# Side-chain replacements in a minibinder against FliS

The target is the flagellar protein FliS from Planctomycetota, represented by a sequence that may be a single domain of it. The site is a largely helical surface with an adjoining loop, and it mixes hydrophobic and charged side chains. The binder is a helical protein of 85 residues.

Target sequence: MNQTGQNPYLRTKILTASPHELRLLLFDGAIRFCNQAKKAIDEKDFDTSYHSIMKAEKIILELSSSLNHDVNPDVTEKMVALYNYMYRRLIDANMSRDLETIDEVIKLLQYERETWQMLVNKVQSGAKPAAAPKQAMGGYGQMTSAQQTAISSYSHSA

Starting binder: SDRGGIAERIRRESDKLITTMADIFSLIRILVKRKFDKRTAAEMIPLFRAFLDAHEDALKARLGADLVEKFRRRIDELEAELDRR

Backbone model:
């Protein structure tokens, strides 16, 4: 029986995730918080709804800030506009408690998630099996900065 | 400074290509499925094909030929859906 629930499992996934797996986890997290917000609105738990939407907003900002502008700046500008739209829609939903507005954001995130889901099993990780430090400290230093940001994104959502 | 980092740089550059491919595809799909800007979707479809052609070796090395071909089939399906509108 799991005592800590999801945190140790999620932390392990983030620490070992490829960049593409990490992005998929961000889409999943944003969708999960949006669904939590909808449930909270239905239950009139507006404090939970407010904080769940804020968590989704933070993930969307992280998705936007992680875009690379080198390969195709015109496409990246369109992606920034898409994430800004989602962010503004969530701000509106937080004020109005409008379930349809949250559903719109979920649907947009689901389209992206489906694309990234197709990639995850096929992307050959740039991480080699580490000739890593012995064992117990194997996670320290590897992908830690970006992974700590993603972990903080999940843990800051109170 | 760059000799030890060449493999890392190549991996980061191919990661950027994969991310860009996914972004272009996702935008086209959103524009088609949400019935947004039809003209932009129509203009981006050949851009996606050109992107795949230009980076075919790098994308196949990371994703495999089957997945790259799957994206080509999916873009054909989206174009057909767009043309029916």
């Amino acid at each position: 029986m799991n005592q800590t629930g999801q945190n140790p499992y999620l932390r392990t996934k983030i620490l070992t995730a490829s960049p593409h797996e990490l992005r998929l986890l961000l889409f999943d997290g944003a969708i999960r918080f949006c669904n939590q917000a909808k449930k909270a609105i239905d239950e009139k738990d507006f404090d939970t709804s407010y904080h769940s939407i804020m968590k989704a907003e933070k993930i969307i900002l992280e998705l936007s800030s992680s875009l690379n502008h080198d390969v195709n700046p015109d496409v990246t500008e369109k992606m920034v506009a898409l994430y800004n739209y989602m962010y503004r829609r969530l701000i509106d939903a937080n004020m109005s408690r409008d379930l349809e507005t949250i559903d719109e954001v979920i649907k947009l995130l689901q389209y992206e998630r489906e694309t990234w889901q197709m990639l995850v099993n096929k992307v050959q990780s740039g991480a080699k099996p580490a000739a890593a430090p012995k064992q117990a400290m194997g996670g320290y230093g590897q992908m830690t900065s970006a992974q700590q940001t993603a972990i903080s994104s999940y843990s800051h959502s109170a | 400074s760059d000799r030890g980092g060449i493999a890392e740089r190549i991996r980061r550059e191919s990661d950027k290509l994969i991310t860009t491919m996914a972004d272009i595809f996702s935008l086209i799909r959103i524009l088609v499925k949400r019935k947004f800007d039809k003209r932009t979707a129509a203009e981006m479809i050949p851009l996606f094909r050109a992107f795949l052609d230009a980076h075919e070796d790098a994308l196949k090395a990371r994703l495999g030929a089957d997945l790259v071909e799957k994206f080509r089939r999916r873009i054909d399906e989206l174009e057909a859906e767009l043309d029916r509108r």

All structures and binding changes described here are computed, not measured in the laboratory. Each candidate is built on the best design so far and compared with it, and its replacements carry forward only where stated. Replacements always refer to the binder.

## 1. D23H + R34T

Binder D23 lies against target M79, close to the like charge of E112. Binder R34 touches target L108, Y111 and the similarly charged K107. Once D23H + R34T is in the sequence, predicted affinity is much lower.

H23 reaches target L67, M79 and W116, but T34 only grazes L108 and Y111. Relieving the charge repulsions may not compensate for shortening residue 34 or accommodating a ring at 23.

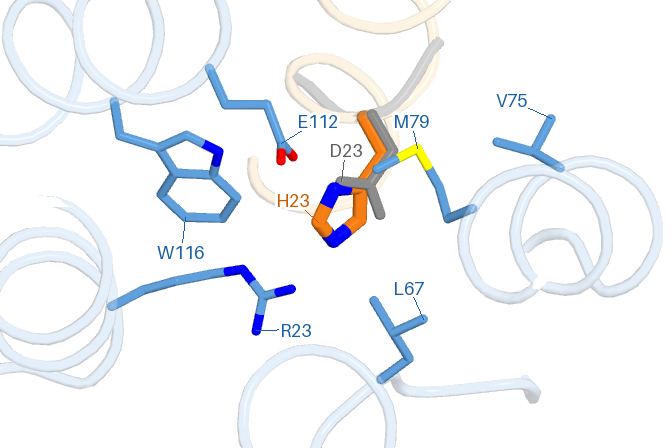
D23H near target M79, E112 and W116, with the old side chain gray, the new one orange and target residues blue. Dashes in these pictures mark polar contacts in a single prediction; the description keeps to bonds found in a majority of the models.

## 2. R11Y + K16V

Binder R11 brushes target A127, while binder K16 rests on target N68 and forms a salt bridge with D70. With R11Y + K16V introduced, modelled affinity falls sharply.

The model cannot place this binder reliably. Valine cannot pair with D70 and favors helices less than lysine does, making it the likelier cause, although the tyrosine may contribute.

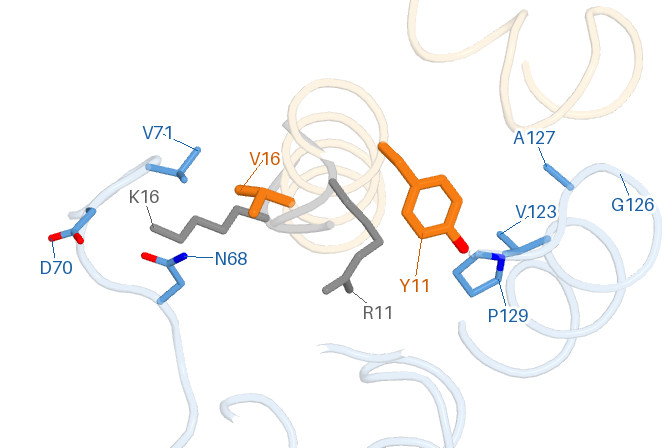
R11Y + K16V, with target N68, D70 and A127.

## 3. T19N + L63D

Binder T19 contacts target W116, and L63, in the binder's second helix, contacts target L119. Introduced into the best design so far, T19N + L63D produces a large predicted loss in binding.

No dependable arrangement of the complex emerges. Both replacements put more polar groups beside hydrophobic side chains, and stripping water from the aspartate could be especially costly.

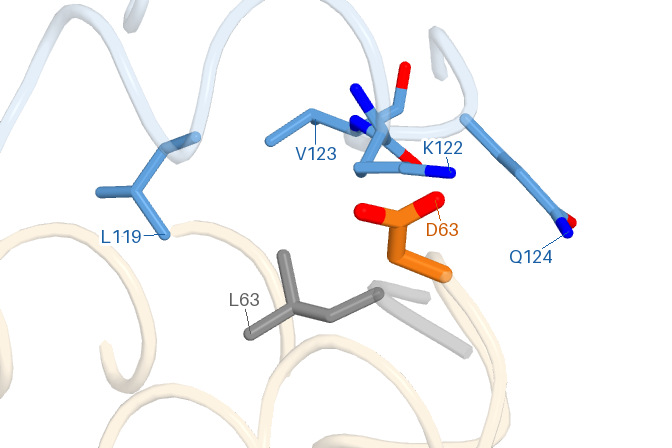
L63D laid onto the earlier design's pose, near target L119, K122 and V123.

## 4. D15M + K16A

Binder D15 sits against target H20, and binder K16 engages target N68 and D70. The D15M + K16A variant gives a steep drop in computed affinity.

Its position on the target is uncertain. Alanine suits a helix well, so the missing lysine contacts are a more plausible explanation than helix destabilization. An effect of the methionine cannot be excluded.

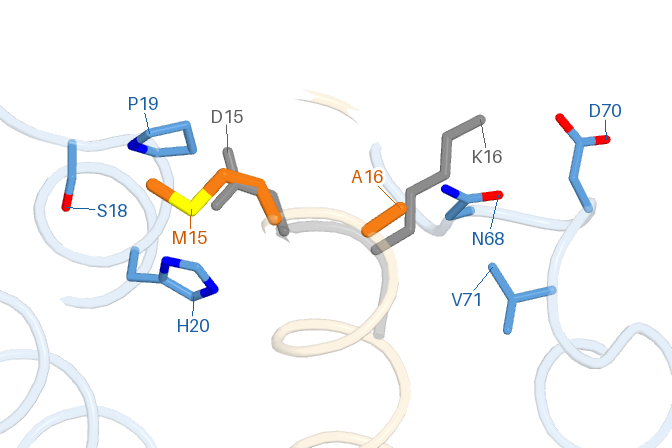
D15M + K16A, with target H20, N68 and D70.

## 5. F51H + L67R

Binder F51 touches V71 in the target loop, and L67, in the binder's third helix, lies against target M118 and K122. Once F51H + L67R is in place, binding is expected to be far weaker.

The prediction settles on no trustworthy binding mode. Histidine offers V71 a less hydrophobic partner, and arginine may be repelled by K122. Either could also disturb packing between the binder's helices.

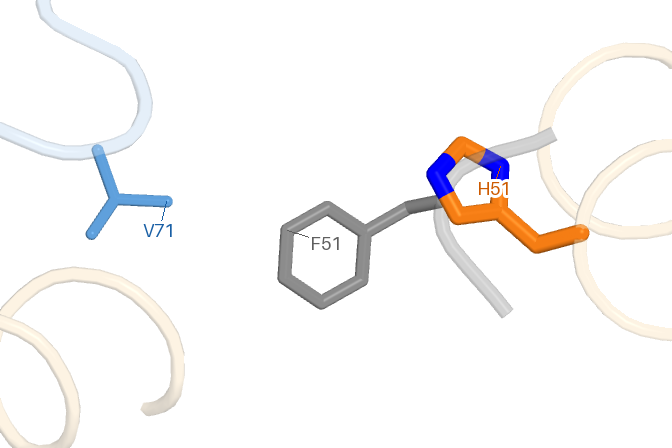
F51H laid onto the earlier design's pose, beside target V71.

## 6. A22L + I24Q

In the binder's first helix, A22 contacts target W116 and I24 contacts target V75. With A22L + I24Q introduced, predicted affinity rises, and this candidate becomes the best design so far.

L22 spans target T115, W116 and L119, while Q24 retains the contact with V75. Elsewhere, binder R34 gains a salt bridge to target E104, and binder S26 trades its hydrogen bond to target T115 for packing. Leucine probably fills hydrophobic space that alanine leaves open, but its contribution cannot be separated from the glutamine's.

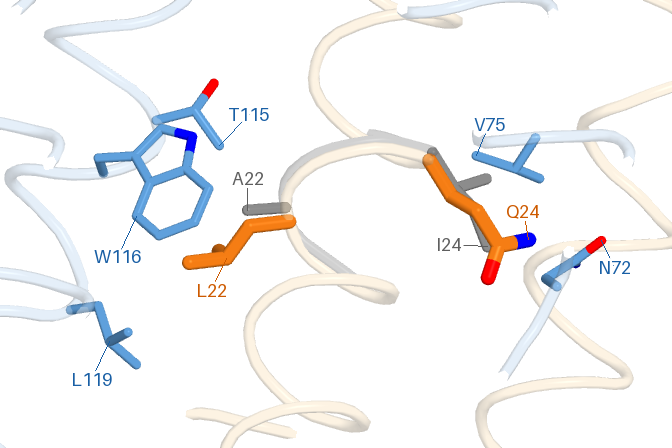
A22L + I24Q, with target V75, T115, W116 and L119.

## 7. D23N + R29Q

Binder D23 still lies by target M79 and E112. Binder R29 packs against target Y111, hydrogen-bonds to its backbone and forms a salt bridge with E114. Added to the best design so far, D23N + R29Q produces a predicted loss in binding.

N23 keeps the M79 contact, and Q29 keeps both interactions with Y111 but gives up the salt bridge. The hydrogen bond from binder T20 to target N68 also disappears, as does the contact of binder L63 with target L119. Together these losses may outweigh the relief of repulsion near E112.

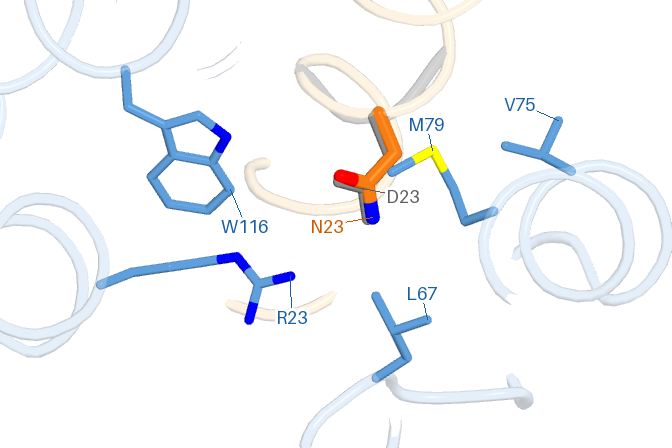
D23N, with target L67, M79 and W116.

## 8. T20V + R62M

In the best design so far, binder T20 hydrogen-bonds to target N68 and touches V71, while binder R62 skims target V123. The T20V + R62M variant shows a large decline in predicted affinity.

V20 still touches target V71, but binder L17 and F51 no longer do, and M62 finds no stable partner. Valine resembles threonine in shape but lacks the hydroxyl, so the binder may sit less well on the loop. R62M could share the responsibility.

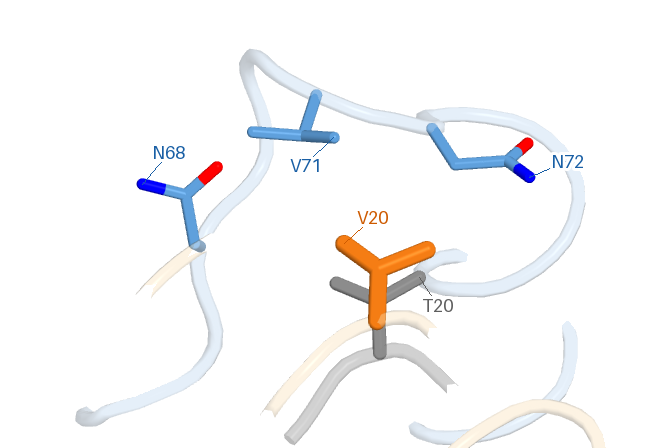
T20V beside target N68, V71 and N72.

## 9. L67W + R74S

Binder L67 now rests on target L119 and K122, and binder R74 makes marginal contact with target M118. Once L67W + R74S is in the sequence, computed affinity is much lower.

W67 reaches the same partners as leucine, and S74 has no persistent target contact. Binder D23 gains a salt bridge to target R23 but leaves M79, and binder R29 stops packing on target Y111. The bulky indole may displace the binder without gaining new partners.

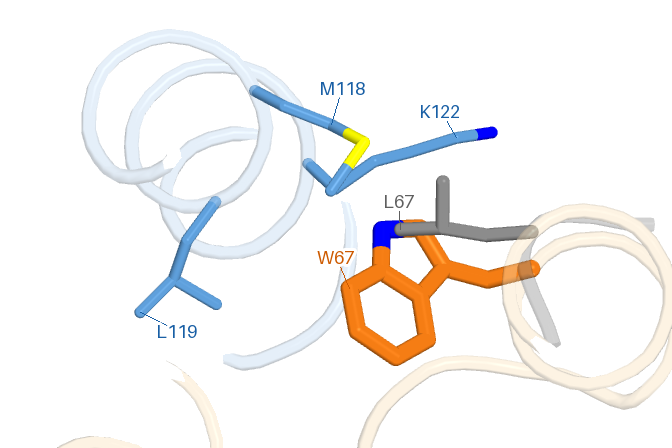
L67W, with target M118, L119 and K122.

## 10. L63Y + L67E

Both binder leucines touch target L119, and L67 also meets target K122. With L63Y + L67E introduced, modelled affinity falls steeply.

Y63 hardly reaches L119, and E67 touches only K122, without forming a salt bridge. Binder K16 also loses its salt bridge to target D70. As with the earlier replacements at 63 and 67, leucine seems to fit this patch better than charged or aromatic alternatives.

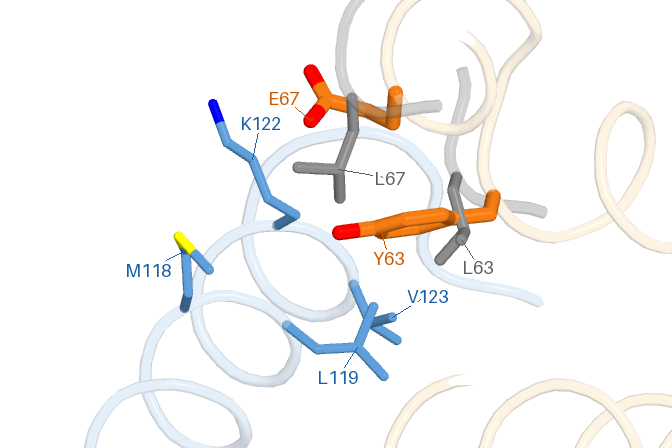
L63Y + L67E, with target M118, L119, K122 and V123.

## 11. D15T + S26L

Binder D15 now contacts target P19, and binder S26 sits against target T115. Introduced into the best design so far, D15T + S26L produces a large predicted loss in binding.

The complex is too uncertain for contacts to be assigned. Leucine may crowd the space that serine occupies, although position 15 is also changed in candidate 4, which has a similar result.

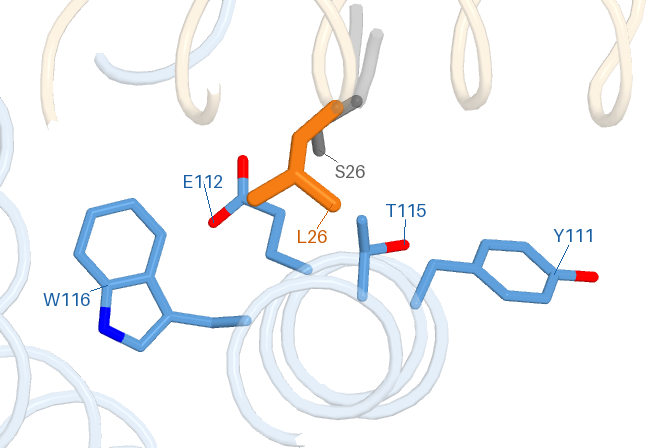
S26L, with target Y111, E112, T115 and W116.

## 12. R12L + D23S

Binder R12 lightly touches target Q135, and binder D23 adjoins target M79 and E112. The R12L + D23S variant leaves predicted affinity about the same and is not carried forward.

S23 keeps the M79 contact, while L12 has no lasting partner. The binder shifts, bringing its I6 against target L26 and E62, while its T20 and I30 lose their links to target N68 and L108, respectively. These changes may offset one another. Aspartate at 23 appears dispensable here, yet no candidate that removes it improves the prediction.

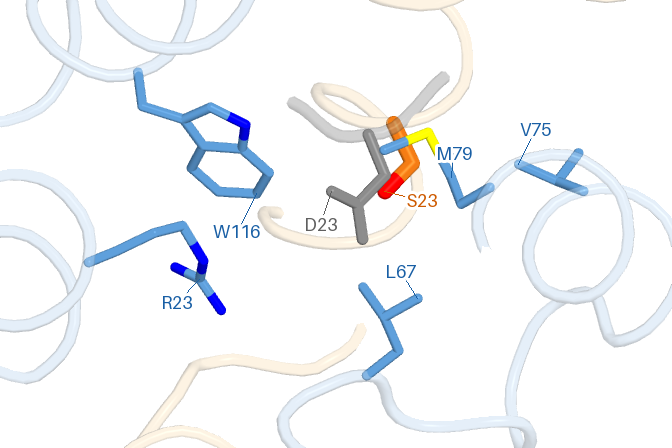
D23S, with target L67, M79 and W116.

## 13. R29Q + R34E

Binder R29 engages target Y111 and E114, while binder R34 touches target L108 and forms a salt bridge with E104. Once R29Q + R34E is in the sequence, predicted affinity is higher, making this the best design so far.

Q29 retains only its packing against Y111. E34 lies against target K107 and Y111, forming a salt bridge with the former and a hydrogen bond with the latter. Because R29Q also appears in the less favorable candidate 7, the glutamate is the likelier source of the gain, though it is never tested alone. The charge reversal exchanges E104 for K107, a neighbor that could repel arginine.

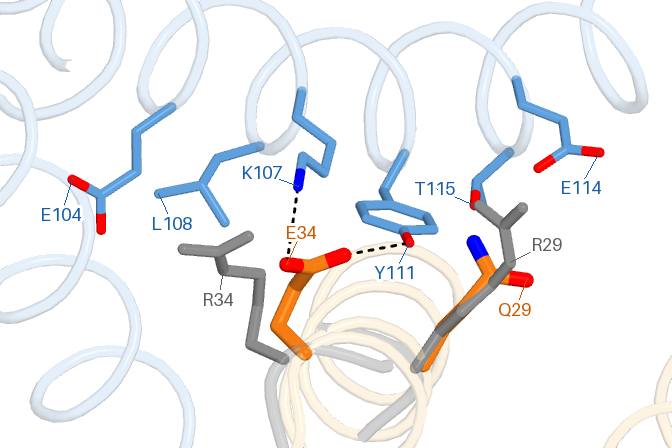
R29Q + R34E, with target E104, K107, Y111 and E114.

## 14. R11L + L27W

Binder R11 has no regular target contact at this stage, whereas binder L27 packs against target K78 and M79. With R11L + L27W introduced, computed affinity falls sharply.

L11 stays clear of the target. W27 touches target M79, L82, Y83, M86 and E112, hydrogen-bonding to the last, but leaves K78, and the whole binder shifts. The large ring probably earns these contacts at the expense of the fit elsewhere.

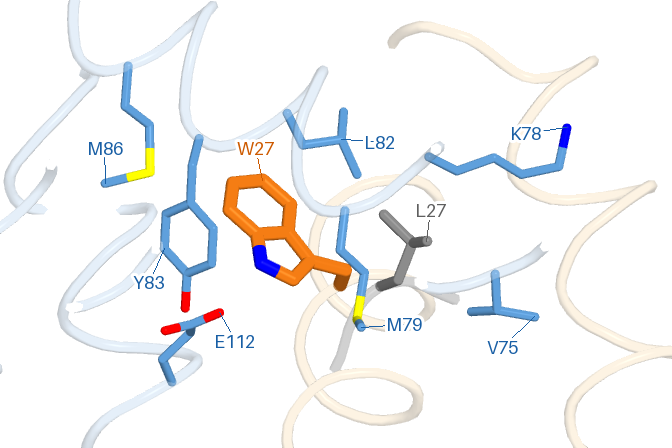
L27W, with target K78, M79, L82, Y83, M86 and E112.

## 15. K16R + E34Y

Binder K16 touches target N68 and pairs with D70, while binder E34 engages target K107 and Y111. Placed in the best design so far, K16R + E34Y produces a large predicted loss in binding.

No reliable bound structure results. Tyrosine cannot form the salt bridge to K107 and adds bulk beside Y111. Arginine preserves the charge at 16, but its different shape may also matter.

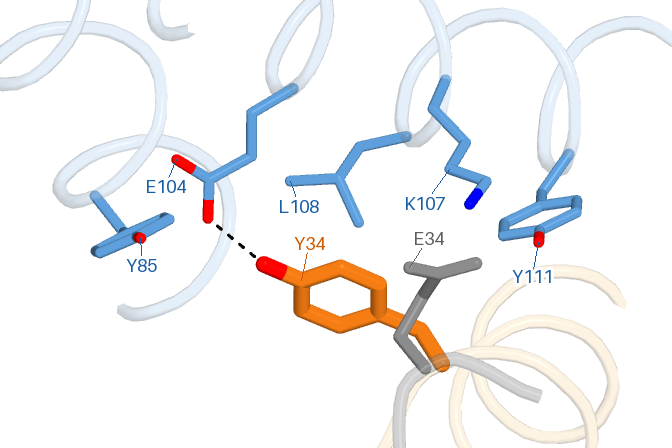
E34Y, with target K107, L108 and Y111.

## 16. K33E + K35F

Binder K33 lies against target Y111, and K35, in a binder loop, has no consistent target contact. The K33E + K35F variant gives a large drop in predicted affinity.

The binder's placement is unresolved, so contacts cannot explain the result. Glutamate may suit the tyrosine ring less well than lysine does, or phenylalanine may disturb the loop.

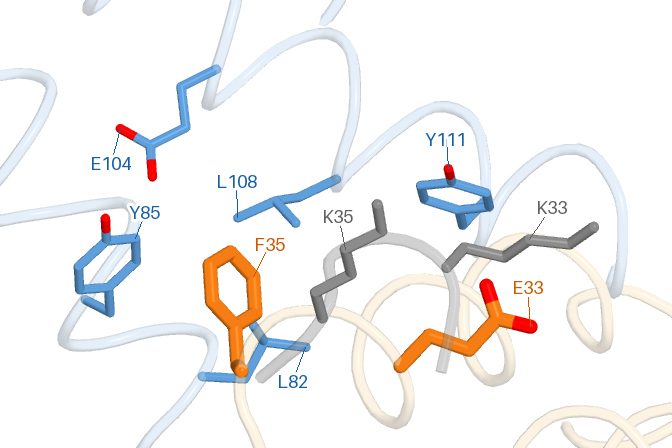
K33E + K35F laid onto the earlier design's pose, near target L82, L108 and Y111.

## Final design and features of the site

The best design overall is candidate 13, carrying A22L + I24Q + R29Q + R34E. Its interface is modelled with confidence, and it is predicted to bind better than the starting design.

Final binder: SDRGGIAERIRRESDKLITTMLDQFSLIQILVKEKFDKRTAAEMIPLFRAFLDAHEDALKARLGADLVEKFRRRIDELEAELDRR

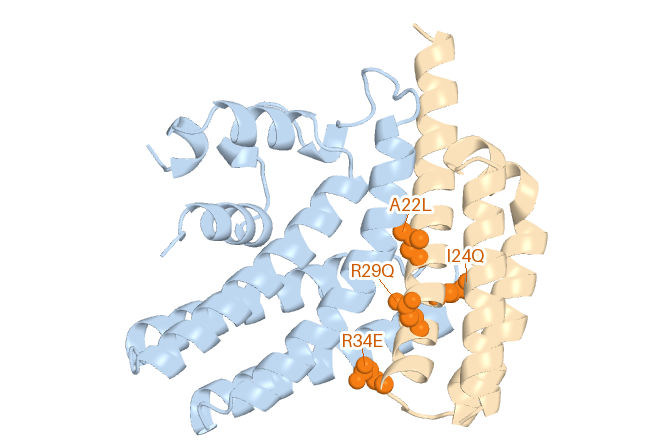
The final complex, with the target pale blue, the binder pale orange and side chains that differ from the start as orange spheres.

Because replacements come in pairs, preferences at individual positions remain inferences. The predictions favor a first helix with hydrophobic side chains of moderate size: L22 against target T115, W116 and L119, L27 against K78 and M79, and I30 against L108 and Y111. Small residues suit binder positions 19 and 26, near target W116 and T115. From the other helices, binder F51 covers target V71, L67 meets K122, and F71 meets T115 and M118.

Around this center, the predictions favor matched polar partners: binder K16 for target D70, Q24 hydrogen-bonding to target N72, and E34 for target K107 and Y111. Retaining binder T20 and K33 is also favored. The replacements to avoid, on this computed evidence, are tryptophan at 27 or 67, charged or aromatic substitutes for the leucines at 63 and 67, and those that remove the lysine at 16.